Scientist: The target is a 3D domain-containing protein from Bacteria candidate phyla: MLKESSVLADSANKSQKVVKILATAYSSSVDETDDTPFITASGSHVRNGVIAANFLPFGSKVKLPAVFGDKVFTVEDRLKDGYNDRVDIWFPSKGEALKFGVQVIEMEIFD

The starting minibinder is: MKYTFIYKYKNEKVEKTFDSFEKVLEFKKKQLKEIRKKFPELENLPFSDEGITMYETKIWLKKFGSLKMFFTVEDENGKKQRIFLEIRKSE

Computed backbone of the complex, before any changes:
């Protein structure tokens, strides 16, 4: 059970909900046979800054400060059904995805 | 076939090699259980087999040769620290 301590208070663009979340990594490459698509569930093309989540609307903005500082990720993709309490971060290569690994970290959610 | 488990937290380090996937998974479960005892903020988070299943761990090892896990926690002084876990396949 994830702890969600508050409803987000929207203020200009600085209001956020902070959750501790399981974050995994994926990539799309031409030499992968597992058919990881280059087109996201929202119809966009994969790129740096794409994140997959089932519990957030497409277009949601998030940050992962411990790993990426102020970098903003946009929810543009989905995970498998049932993966409702984790996120998956797109990386341009397998090496980068492996370097990220699997992390339990704080994620800031905001508009 | 060998599987190496690595744990790092501050100056604490454990590295242990196992001759089967099942043994390294049992060790990972034990280590994650001990981590949850030490850091109550992790009590309700999905990890171990519920967050990353045995099957998913196999896929990571097949695809990448290793699975790396990181946990951000607070120590006794309120300072943020990182716990590092890794399972690495050796052929």
């Amino acid at each position: 059970m994830l702890k969600e301590s508050s409803v987000l208070a929207d203020s200009a663009n600085k209001s956020q909900k902070v959750v501790k979340i399981l974050a995994t990594a994926y990539s799309s490459s031409v030499d992968e046979t597992d058919d990881t698509p280059f087109i996201t569930a929202s119809g966009s093309h994969v790129r740096n800054g794409v994140i997959a989540a089932n519990f957030l609307p497409f277009g949601s903005k998030v940050k992962l400060p411990a790993v990426f500082g102020d970098k903003v990720f946009t929810v543009e993709d989905r995970l498998k059904d049932g993966y409702n309490d984790r996120v998956d971060i797109w990386f341009p290569s397998k090496g980068e995805a492996l370097k990220f690994g699997v992390q339990v970290i704080e994620m800031e959610i905001f508009d | 076939m060998k599987y190496t488990f690595i744990y790092k937290y501050k100056n604490e380090k454990v590295e242990k090699t196992f001759d089967s996937f099942e043994k390294v998974l049992e060790f990972k479960k034990k280590q994650l259980k001990e981590i949850r005892k030490k850091f109550p903020e992790l009590e309700n988070l999905p990890f171990s087999d519920e967050g990353i299943t045995m099957y998913e761990t196999k896929i990571w090892l097949k695809k990448f040769g290793s699975l790396k896990m990181f946990f951000t926690v607070e120590d006794e002084n309120g300072k943020k620290q990182r716990i590092f876990l890794e399972i690495r396949k050796s052929e």

Colleague: All structures and outcomes here come from comparing computed predictions of the interface, not from measurements.

Scientist: What does F71E do in the binder's third strand?

Colleague: It ranks far better and becomes the baseline. The phenylalanine rests against target V104, which the glutamate only grazes. Contacts shift elsewhere: binder F64 and K68 gain target A97 and L98, respectively, while binder L67 and M69 lose packing against target V102. The benefit may come from this resettling, since the glutamate's own contact doesn't explain it.

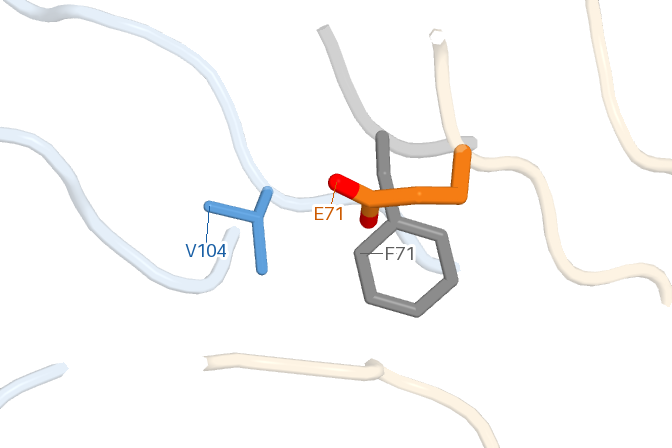
F71E beside target V104, with the old side chain gray, the new one orange and target residues blue. Throughout, dashed lines are the polar contacts of just the one model drawn; some don't hold up in repeat predictions, and the text doesn't count them.

Scientist: And E56Y, in the second helix?

Colleague: That variant ranks far worse. The glutamate forms a hydrogen bond with target Y83 and a salt bridge with target R86. With tyrosine, the binder cannot be placed reliably, perhaps because a bulky neutral ring cannot replace that charge pair.

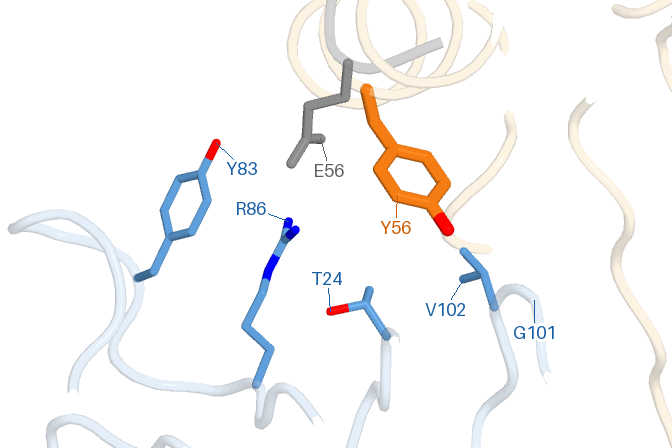
E56Y overlaid on the baseline pose, near target Y83 and R86.

Scientist: What about S66F, in the third strand?

Colleague: It is predicted to be very damaging, leaving the binding pose uncertain. The serine only brushes target L98, and there may be too little room for a phenyl ring.

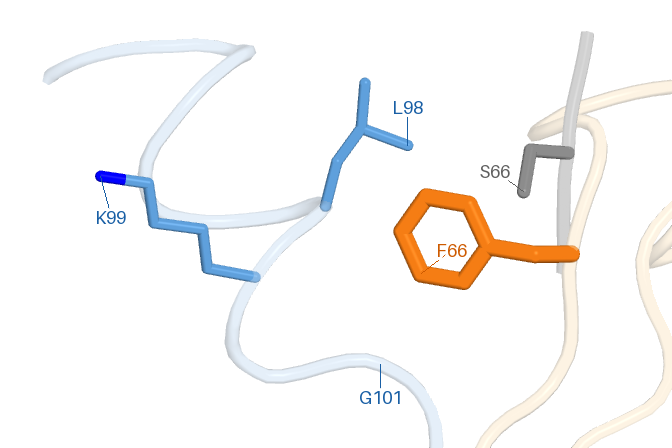
S66F with target L98, K99 and G101.

Scientist: Suppose the loop mutation N44Y comes with M69Q in the strand.

Colleague: The pair ranks far worse, with no dependable pose. Binder N44 and M69 make only glancing contact with target V104 and V102, respectively, so the contacts don't explain the drop.

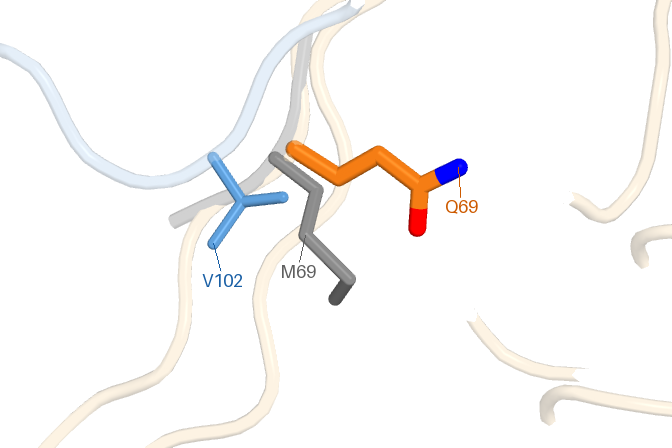
M69Q superimposed on the baseline pose, beside target V102.

Scientist: How does F70L fare?

Colleague: Far worse than the baseline. Binder F70 pairs its backbone with target V102 and lays its ring against target Q103. Leucine is also hydrophobic, yet gives no clear docking arrangement. Its branched shape may suit this strand pairing poorly.

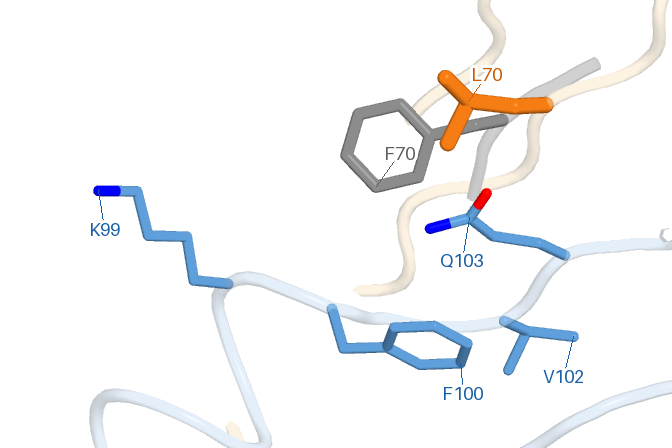
F70L near target V102 and Q103.

Scientist: What happens with E56Q and K68Y together?

Colleague: They are predicted to be strongly damaging, and the binder's placement becomes uncertain. Glutamine lacks the charge that pairs with target R86. Tyrosine replaces a lysine that leans on target L98 and shares a backbone hydrogen bond with target V102. Either mutation could be responsible.

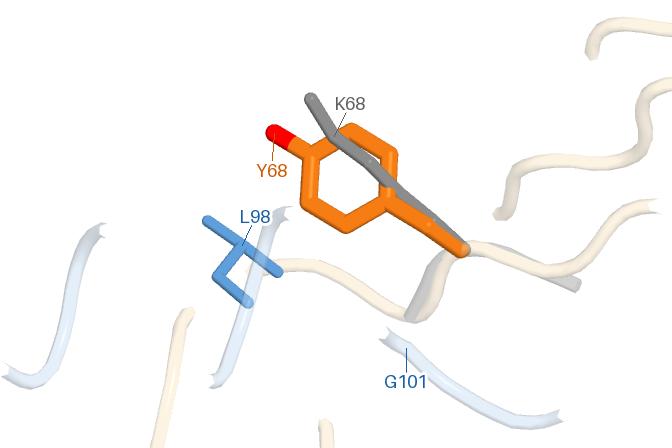
K68Y overlaid on the baseline pose, with target L98 and G101.

Scientist: Take P46L in the loop, plus S66A and K68P.

Colleague: This variant ranks better, and all three carry forward. Binder residue 46 moves its packing from target V104 to V102, while the alanine, like the serine, just skims target L98. Binder P68 keeps its contact with target L98 and its backbone bond to V102, and adds target G101. Proline's carbonyl can still accept a hydrogen bond, and its ring may steady the strand, though no mutation can be credited alone.

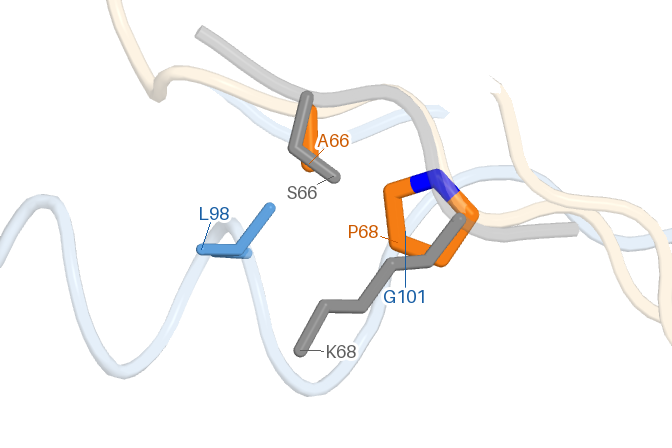
K68P and S66A beside target L98 and G101.

Scientist: What do W60Q and K63Y do to the second helix?

Colleague: They make the design rank worse. The tryptophan covers target G101 and V102, whereas glutamine finds no lasting contact. Binder residue 63 trades packing against target D34 for a backbone hydrogen bond to target K94. Glycine leaves the backbone exposed for a broad ring to lie on, so losing tryptophan is a plausible cost.

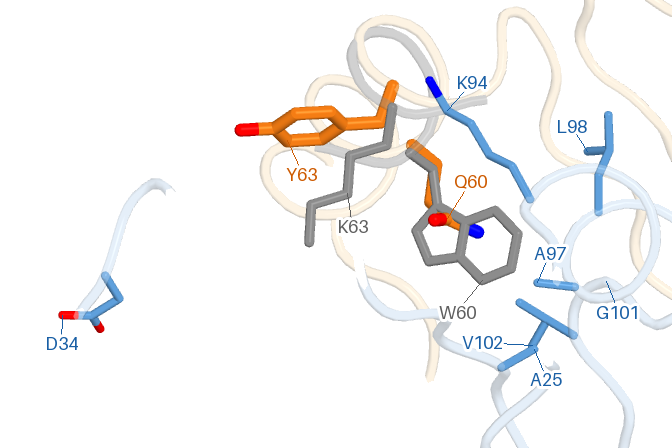
K63Y and W60Q with target D34, K94, G101 and V102.

Scientist: And K63L with L67F?

Colleague: That combination ranks far worse. The new leucine gives up target D34 and scarcely reaches K94, while binder residue 67 meets target V102 either way. Binder E56 also loses its hydrogen bond to target Y83, and binder F64 loses target A97, suggesting that the helix sits less well.

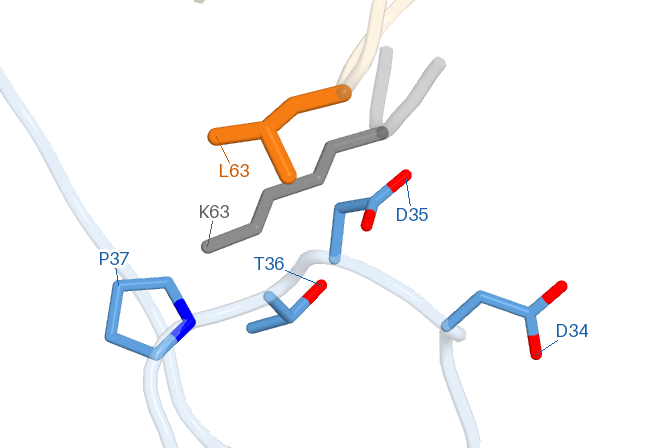
K63L near target D34 through P37.

Scientist: How about M54N in that helix, with F70K?

Colleague: The pair is predicted to be advantageous and becomes the baseline. Binder residue 54 has no consistent target contact in either form. The lysine preserves the contacts with target V102 and Q103 and adds hydrogen bonds to the backbone of target K99 and F100. Those may help, but M54N could contribute indirectly.

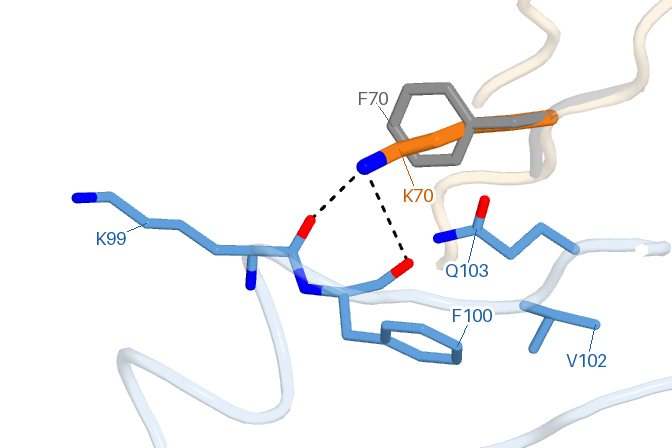
F70K with target K99, F100, V102 and Q103.

Scientist: What if the strand takes P68V, K70Y and E71T?

Colleague: It ranks far worse. Valine loses proline's contact with target G101, tyrosine drops the bonds to target K99 and F100, and threonine hardly reaches target V104, where the baseline's glutamate now rests. Backbone pairing with target V102 survives, which suggests that pairing alone is not enough.

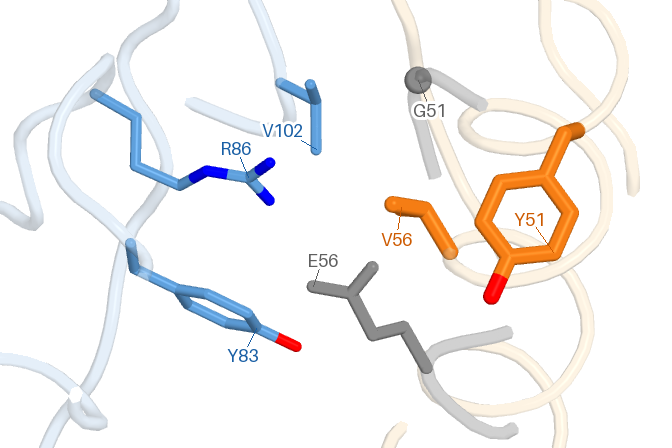
E56V and G51Y with target Y83, R86 and V102.

Scientist: And K70E alone?

Colleague: Before that, a correction to the order: G51Y with E56V comes ahead of the triple mutation, against the same baseline, and ranks far worse, with no trustworthy pose. The loop glycine's backbone bonds to target R86, and the glutamate engages target Y83 and R86. Valine can replace neither polar contact, and tyrosine may distort the loop. Neither that pair nor P68V, K70Y and E71T carries forward.

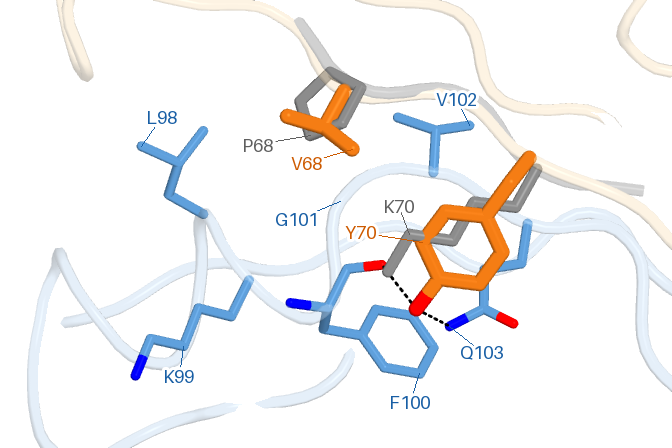
K70Y and P68V alongside target L98 through Q103.

Scientist: Then how does K70E compare with that baseline?

Colleague: It ranks better and is kept. Glutamate gives up the bonds to target K99 and F100, so those are evidently dispensable. It stays against target Q103, and its backbone now pairs with target V104 as well as V102. Binder L46 gains target V104, and binder M69 gains target V102. Closer strand pairing may explain the gain.

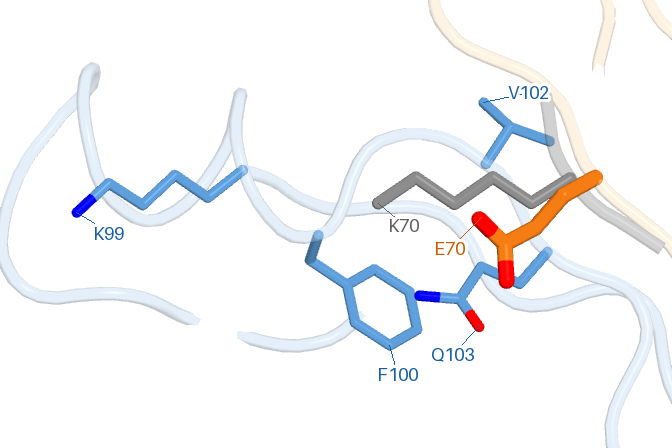
K70E with target K99, F100, V102 and Q103.

Scientist: What comes of F64Y in the helix, with E70Y?

Colleague: The variant ranks worse. Both positions keep their contacts, binder 64 with target K94, A97 and L98, and binder 70 with the target strand. The cost may lie nearby: binder E71 loses the salt bridge it makes with target K20 in the baseline, and binder L46 and M69 lose their added packing.

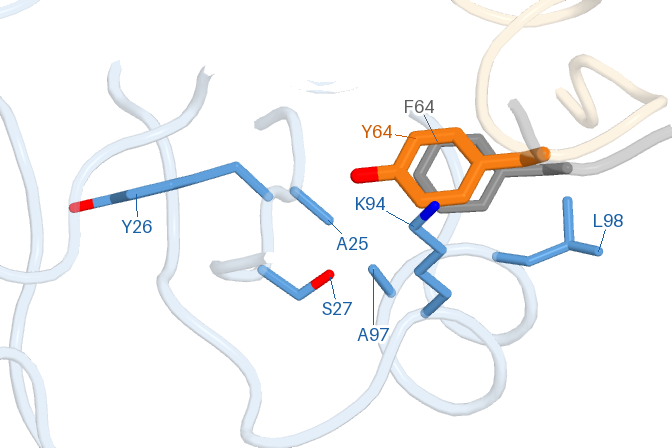
F64Y near target K94, A97 and L98.

Scientist: And F64Y with L67F instead?

Colleague: That is predicted to be highly damaging. The tyrosine loses target L98, although binder F67 lies more fully against target V102 than leucine does. Binder M69 leaves that valine, and the salt bridge to target K20 disappears. The extra bulk may displace useful contacts.

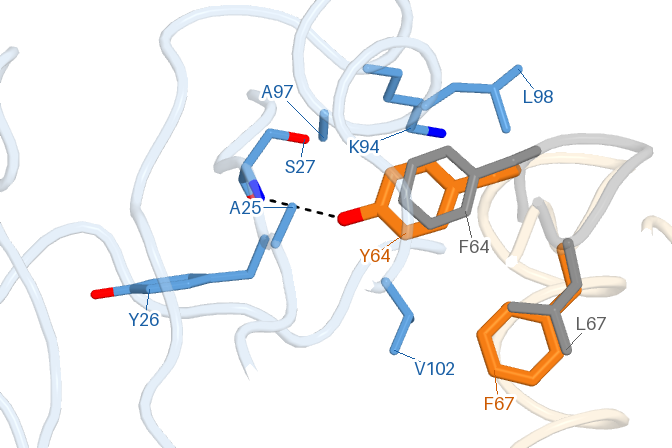
F64Y and L67F with target K94, A97, L98 and V102.

Scientist: What about swapping ring and charge, with F64E and E70F?

Colleague: The swap ranks far worse. Binder E64 gains a salt bridge to target K94 but loses A97, and binder F70 lacks the backbone bond to target V104. Binder W60 also comes off target G101. The new charge pair apparently cannot offset these losses.

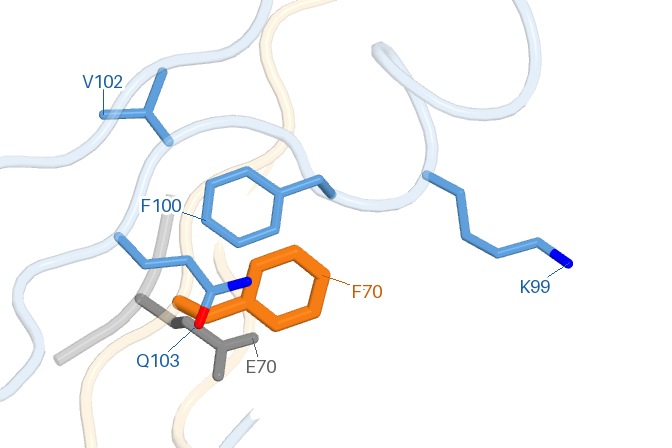
E70F beside target V102 and Q103.

Scientist: How do K63S and E70A fare?

Colleague: They rank far worse. Serine makes a backbone hydrogen bond to target K94, which the lysine only grazes. Alanine retains the strand pairing but loses target Q103, probably because it is too short. Binder M69's packing and E71's salt bridge go too, though the blame cannot be split between the mutations.

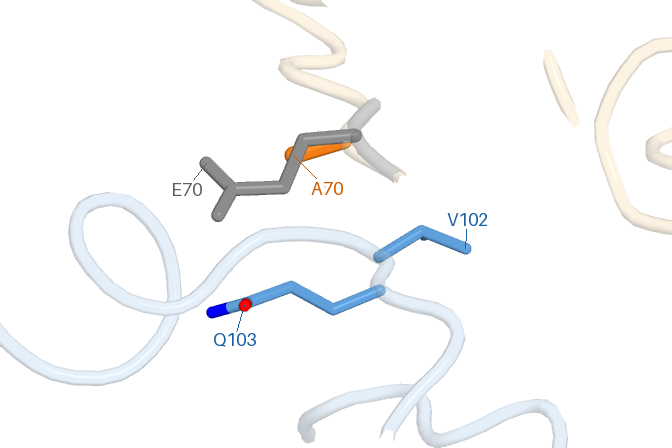
E70A with target V102 and Q103.

Scientist: Which design is best overall?

Colleague: The one carrying P46L, M54N, S66A, K68P, F70E and F71E relative to the start. It ranks far better than the starting design, and its interface is predicted with confidence: MKYTFIYKYKNEKVEKTFDSFEKVLEFKKKQLKEIRKKFPELENLLFSDEGITNYETKIWLKKFGALPMEETVEDENGKKQRIFLEIRKSE

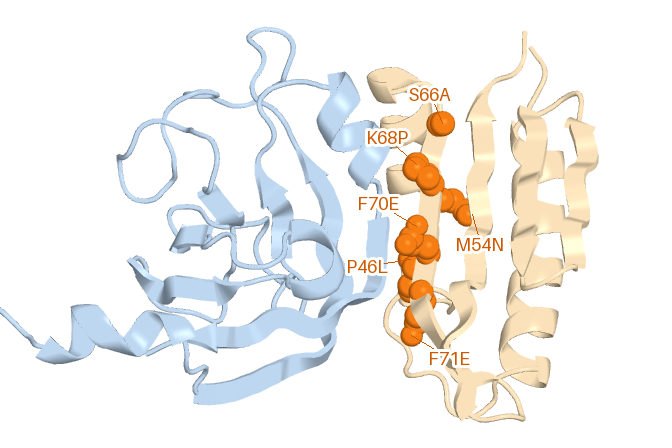
The final complex, with the target pale blue, the binder pale orange and side chains that differ from the start as orange spheres.

Scientist: So what does this target want from a binder?

Colleague: The predictions favor a strand that pairs its backbone with target V102 and V104. On the binder, that means proline at 68 against target L98 and G101, glutamate at 70 along target Q103, and glutamate at 71 within reach of target K20. Both glutamates have support from single mutations.

They also favor an acidic side chain at binder 56 for target Y83 and R86, tryptophan at 60 over target G101 and V102, and phenylalanine at 64 against the target helix. Hydrophobic binder residues L45, L46, I52 and M69 cover the target strand's valines.

They disfavor tyrosine at binder 56, phenylalanine at 66 and leucine at 70. Replacing binder W60 or F64, or putting phenylalanine at 67, also looks unfavorable, though that evidence comes only from combined mutations.